# Mutating a minibinder against a GFA family protein

The target is a GFA family protein from *Phenylobacterium* sp.

Target sequence: MKKTYHGSCHCQAVAFEVDLDLQAGTSKCDCSFCTKNRYWKAFAQAKDVRVLQGQDQLTDYQWGPKHLHLWFCKHCGARPYGTGELEELGGAFYAINLACLDDLAPEEWVAAPVFVMDGRHGEYEREADVRGHL

Starting binder: GPLSEEEKERRVEQLRRKLERLRRRNGLGDTEAAVERAAELLRRILERYPDLNSHFAVEAAYMRALQVYMEAARQ

Predicted structure:
Amino acid sequence: MKKTYHGSCHCQAVAFEVDLDLQAGTSKCDCSFCTKNRYWKAFAQAKDVRVLQGQDQLTDYQWGPKHLHLWFCKHCGARPYGTGELEELGGAFYAINLACLDDLAPEEWVAAPVFVMDGRHGEYEREADVRGHL
Amino acid sequence: GPLSEEEKERRVEQLRRKLERLRRRNGLGDTEAAVERAAELLRRILERYPDLNSHFAVEAAYMRALQVYMEAARQ
């Protein structure tokens, strides 16, 4: 069942709410971006996210085919979420950085199912063999 | 570079095997239609975005396919 979580960057310039059911799954990835950024995430459709302030305080990072907006706070560097749009996913979606959810208890977080994807080899459909460092 | 048809089918088949292991581990009943729906969703995304190598777009597609499977498996 979905719960409402409240998230922010470290300096609080960016604040948002998101409705998530963490038992439906979270993900990690061993690609270089997620490894460098420690990006343990959950995905939400745009209808379940409310950006309360500070979207204009985020810097947009994109690379490659530039399908995604990998936002980070221009003041403190925290990455509260990324965004993208795919018709098959119902349009706009968010990749929520769980570390930025202020009311996610550590016990709740570690209990959620996690899928560790092999992004190093571009094989997101299968899980990474080595994962203890993520 | 764009994924070949062989590479697309390999990724879809790997997802199918992962969903089958998830089904068995959780004792879920007849979820064959849910597995096929999830596999077809991934196939359509890989076809629409043939140069899709970005981390979040593929990961988002995979995680949505898992959500579709879990929703169907709970009925």

All structures and effects described here come from computational prediction, and no binding was measured.

## Helices 1 and 3 and the target's E125 loop

Round 1 mutates the binder from E to R at position 7, and computed binding goes up sharply. E7, in helix 1, has no lasting target contact, whereas R7 forms a salt bridge with target E125 and a hydrogen bond to the G122 backbone. Replacing a negative charge with a positive one probably suits this acidic loop. The mutant becomes the working design.

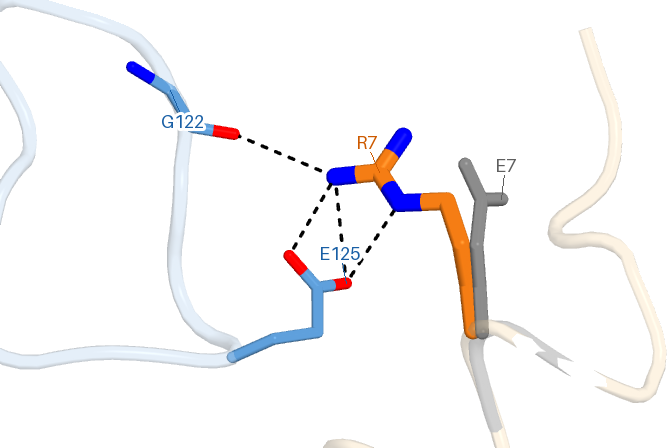
E to R at position 7 near target G122 and E125, with the old binder overlaid on the new pose, the old side chain gray, the new one orange and target residues blue. In every panel, a dashed line is a polar contact in that particular model; the description keeps to bonds found in a majority of the models.

Round 2 combines R to F at position 11 with E to S at position 59, and the pair is predicted to be deleterious. F11 still lies against target Y124 and E125 but cannot form the arginine's salt bridge. In helix 3, E59 pairs with target K41, hydrogen-bonds to S27 and touches F43 and M117; the short serine reaches only F43. Either loss could matter, and neither mutation is kept.

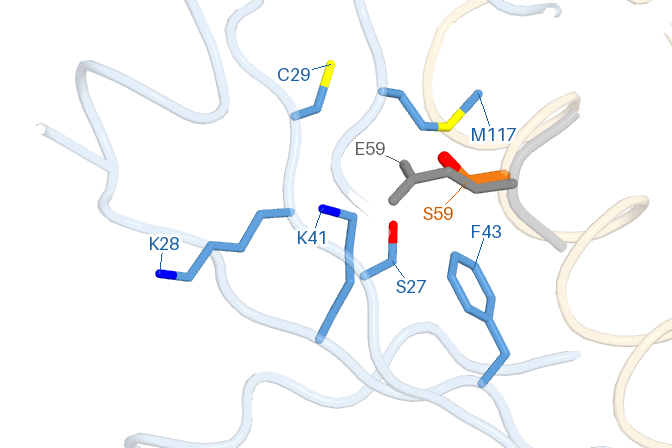
E to S at position 59, with target S27, K41, F43 and M117.

Round 3 tests R to K at position 10, which is predicted to be neutral. Both side chains rest against target E125, so the lysine appears to be an adequate substitute. The working design retains R10.

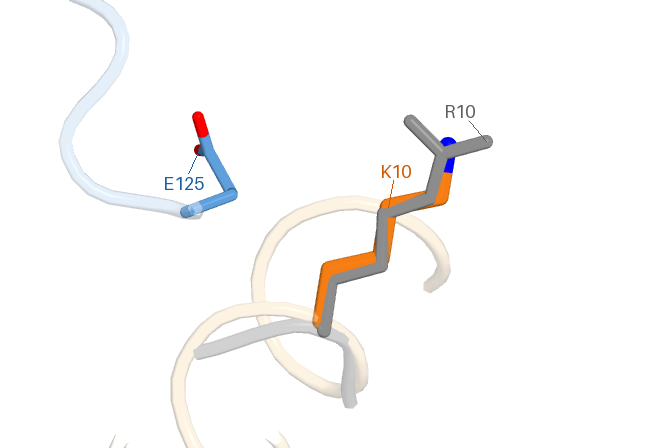
R to K at position 10, beside target E125.

## Around target F115 and the cysteine-rich segment

Round 4 introduces K to M at position 18 and H to P at position 55, and the result is expected to be a stronger binder. M18 gives up a salt bridge with target E127 but stays against F115, an aromatic neighbor that may suit a nonpolar chain. H55 touches target C29, C31 and Y124, while P55 touches only C31. Proline is often comfortable at the start of a helix and may steady helix 3. Their contributions cannot be separated, and both join the working design.

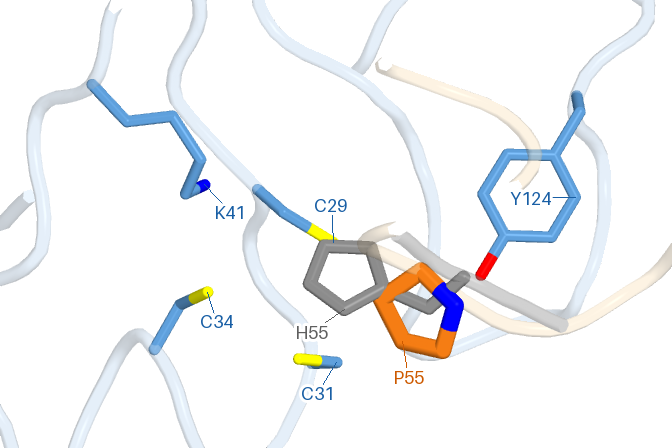
H to P at position 55, with target C29, C31 and Y124.

Round 5 pairs R to M at position 11 with F to L at position 56, leaving computed binding about level. M11 stays against target Y124 but loses the salt bridge to E125, while binder R10 gains one, perhaps compensating. L56 keeps the phenylalanine's contacts with target Y39, K41, L68 and L70, but not F33, C34 or A95. A smaller hydrophobic residue seems tolerable here, though the pair is not adopted.

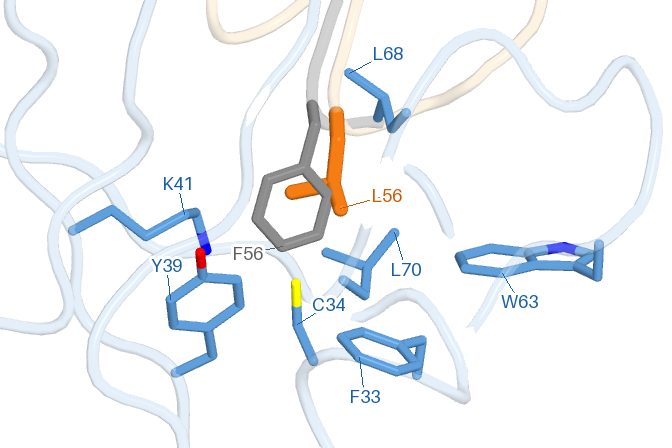
F to L at position 56, among target F33, C34, Y39, K41, L68 and L70.

In round 6, L to E at position 22 is computed to be strongly unfavorable. The helix 1 glutamate lies against target P113 and F115, just as the leucine does. The likely cost is placing a charge against these nonpolar rings; binder R25 also loses its hydrogen bond to the target A111 backbone. L22 stays.

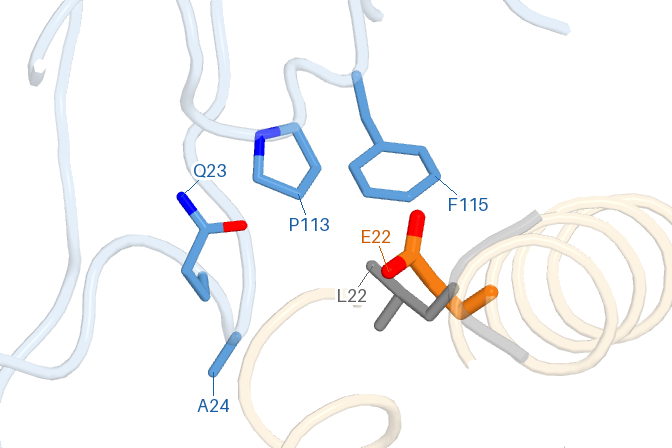
L to E at position 22, next to target P113 and F115.

## The flanks of the interface

Round 7 makes Q to F at position 14 and N to D at position 53, with little change in computed binding. F14 extends the glutamine's contacts with target E125 and R126 to M117, Y124 and E127. In the loop before helix 3, N53 rests on target Y124, whereas D53 only grazes it. The two effects may cancel, or both may be small. The working design is unchanged.

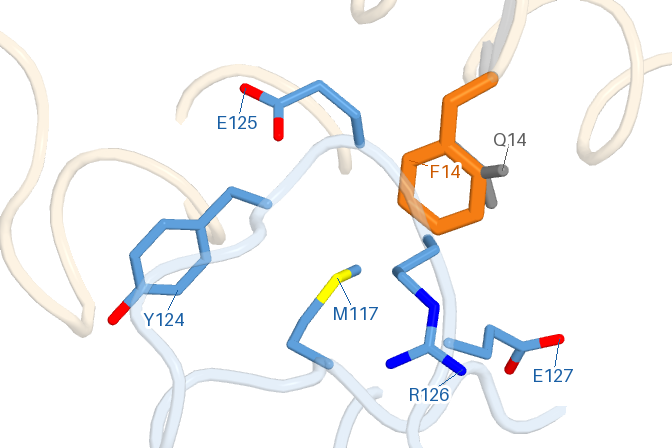
Q to F at position 14, with target M117 and Y124 through E127.

Round 8 changes R to Y at position 74 and is predicted to be neutral. R74, at the end of helix 3, forms a salt bridge with target D21, while the tyrosine finds no stable partner. This peripheral charge pair evidently adds little. The mutation is set aside.

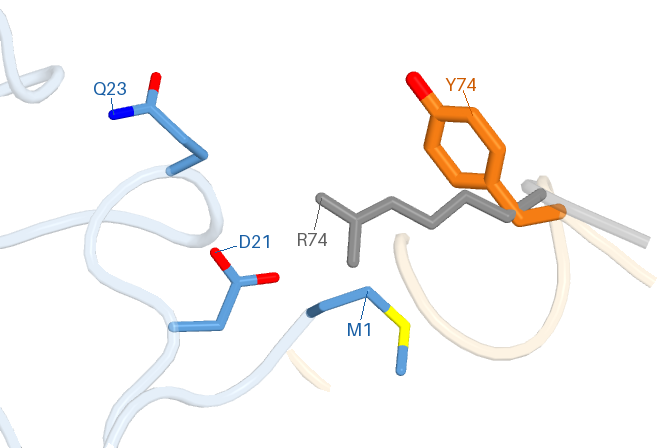
R to Y at position 74, near target D21 and Q23.

## The helix 3 face and its helix 1 neighbors

With E to N at position 59 and Y to F at position 62, round 9 is expected to give a much weaker binder. The complex cannot be modelled reliably, so the new contacts are unknown. Asparagine lacks the charge that pairs E59 with target K41, and phenylalanine lacks the hydroxyl with which Y62 presumably bonds to the target Y124 backbone. Either could contribute, and both mutations are dropped.

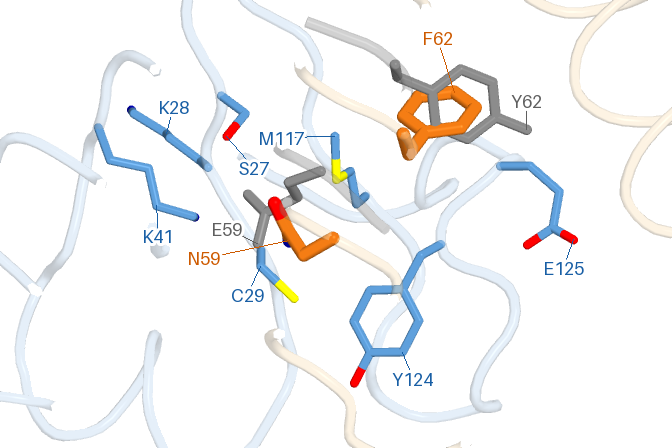
E to N at position 59 and Y to F at position 62, with target S27, K41, M117 and Y124.

Round 10 combines L to M at position 22 with V to L at position 58, and computed binding goes down. M22 keeps target P113 and F115 and adds A24, while L58 touches Y124 as the valine does. These contacts do not explain the decline, although binder R7 does lose its hydrogen bond to target G122. The working design keeps L22 and V58.

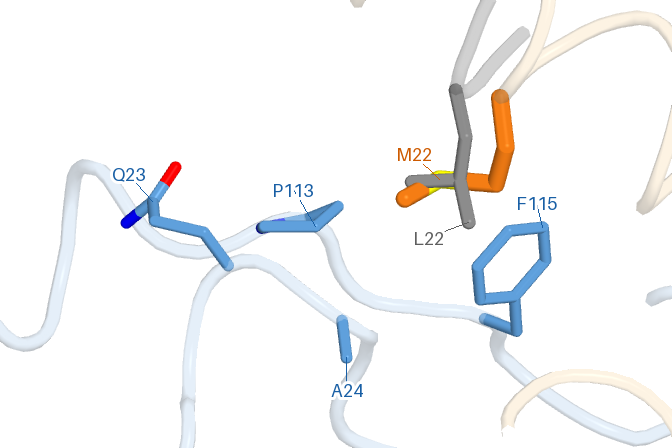
L to M at position 22, with target A24, P113 and F115.

Round 11, F to E at position 56, is predicted to be deleterious. The glutamate gains a hydrogen bond to target Y39 and a contact with F43, but loses F33, C34 and L70. Given that leucine was tolerated in round 5, this largely nonpolar pocket probably disfavors a charge more than a smaller side chain. F56 is retained.

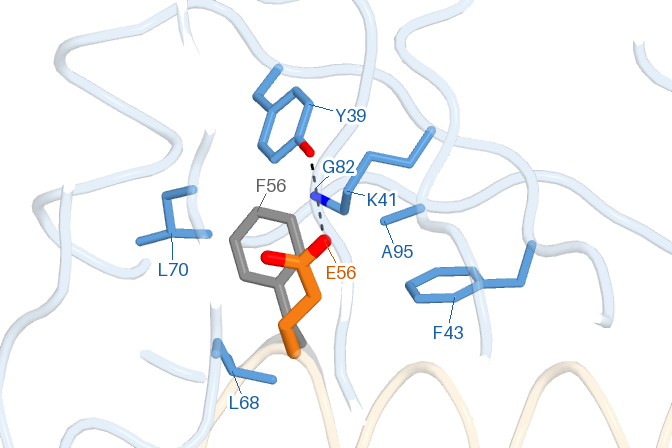
F to E at position 56, among target Y39, K41, F43, L68, L70 and A95.

## Contacts along target V114 to E127

Round 12 mutates R to K at position 21, and computed binding holds roughly steady. The helix 1 lysine preserves the hydrogen bond to the target V114 backbone and the contact with F115. It loses a salt bridge to E127 but also the arginine's closeness to positively charged target R131, which may balance out. R21 remains.

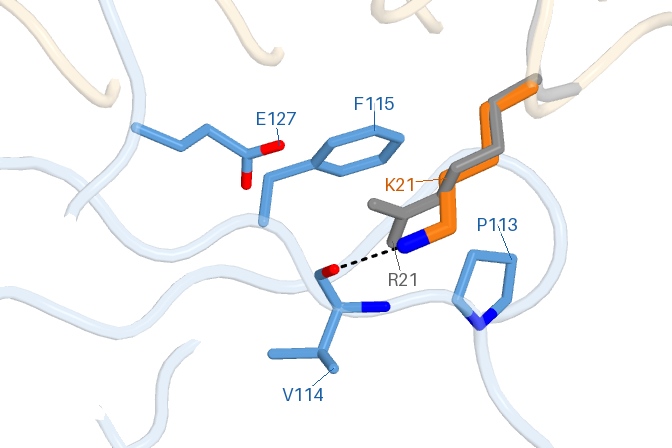
R to K at position 21, with target V114, F115 and E127.

In round 13, N to D at position 53 together with Y to M at position 62 lowers computed binding steeply. D53 loses contact with target Y124. M62 only brushes target M117 and Y124, without the tyrosine's backbone hydrogen bond. Because D53 was tolerated alongside F14 in round 7, position 62 is the likelier cause, though it is not isolated. Neither mutation is carried forward.

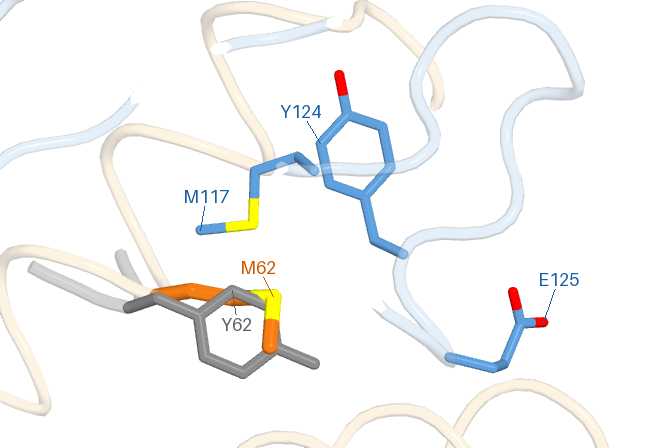
Y to M at position 62, near target M117 and Y124.

Round 14 tests R to F at position 7, which is computed to be unfavorable. The phenylalanine makes no persistent target contact, forfeiting the arginine's bonds to G122 and E125. As in round 1, the site appears to reward a positively charged hydrogen-bond donor. R7 stays.

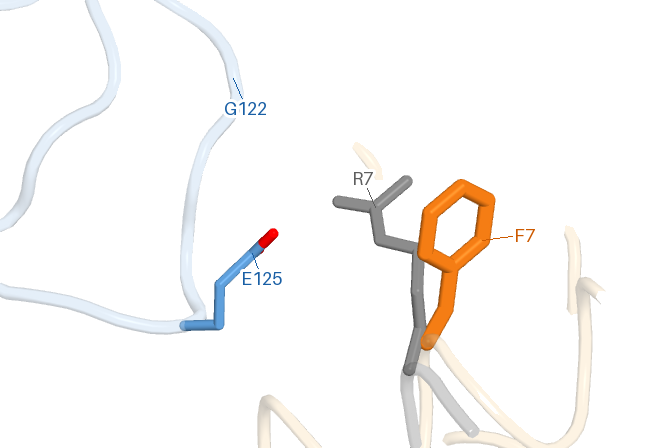
R to F at position 7, near target G122 and E125.

## The target's E87 loop and the K41 site

For round 15, Y to H at position 49, the predicted effect is neutral. Both rings, in the loop after helix 2, lie against target L86. The histidine trades a hydrogen bond to the E87 backbone for one to E88, apparently an even exchange. The working design keeps Y49.

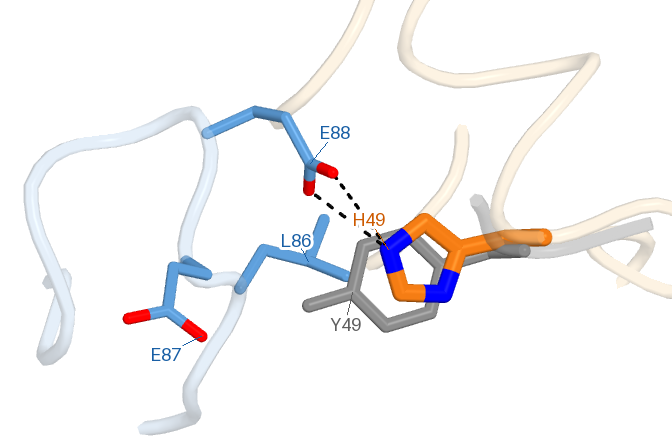
Y to H at position 49, with target L86, E87 and E88.

Round 16 pairs Q to N at position 14 with E to V at position 59, and the outcome is predicted to be strongly deleterious. No dependable binding arrangement emerges. Asparagine shortens a side chain that touches target E125 and R126, and valine cannot reproduce the glutamate's bonds to S27 and K41. The latter seems the greater loss, but that is an inference. Both are discarded.

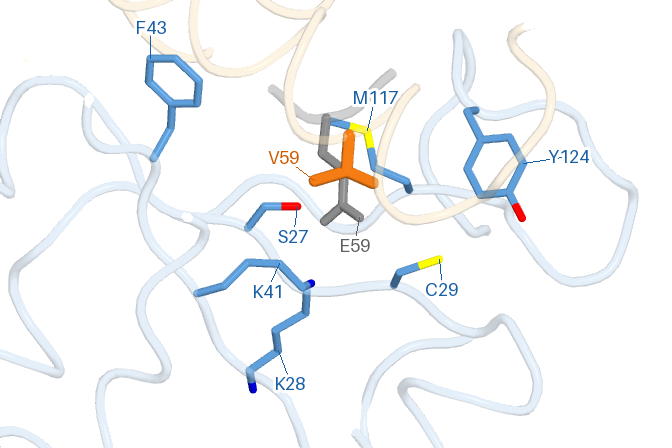
E to V at position 59, with target S27, K41, F43 and M117.

Round 17 makes E to D at position 59 and Y to M at position 62, giving a design expected to be a weaker binder. D59 preserves the hydrogen bond to target S27 and the salt bridge with K41, while M62 again makes only glancing contact with M117 and Y124. Losing the tyrosine may explain the drop, but the shorter acid could also contribute. The working design stands.

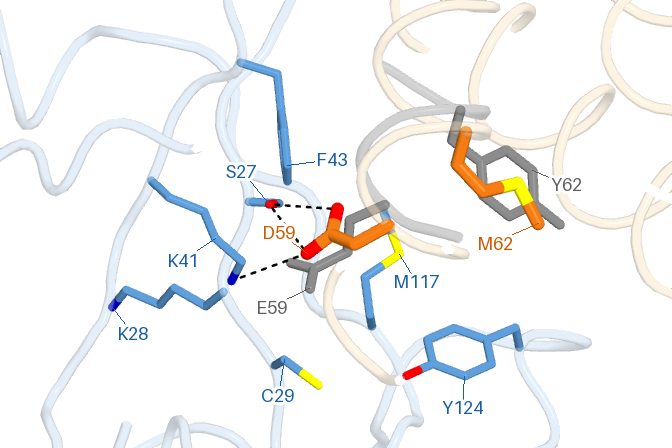
E to D at position 59 and Y to M at position 62, with target S27, K41, M117 and Y124.

## What the target asks of a binder

The best design comes from round 4 and is expected to be a much stronger binder than the start. It carries E to R at position 7, K to M at position 18 and H to P at position 55.

Final binder: GPLSEERKERRVEQLRRMLERLRRRNGLGDTEAAVERAAELLRRILERYPDLNSPFAVEAAYMRALQVYMEAARQ

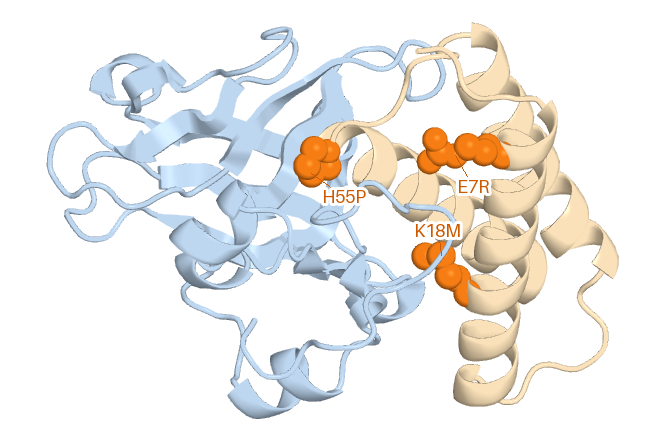
The whole final complex, with the target pale blue, the binder pale orange and side chains that differ from the start as orange spheres.

In helix 1, the predictions favor positive charge facing target E125, above all arginine at position 7, where glutamate and phenylalanine fare worse. They also favor leucine at position 22 against target P113 and F115, and the combination of M18 and P55.

In helix 3, they favor a hydrophobic residue at position 56, glutamate at 59 for target S27 and K41, and tyrosine at 62 for target M117 and Y124. Every design altering position 59 or 62 is predicted to be weaker, although neither is ever changed alone.

Binder positions 10, 21, 49 and 74 tolerate the substitutions tried. The predictions argue against placing an acid at the nonpolar sites of positions 22 and 56, and against giving up the polar bonds made by R7, E59 and Y62.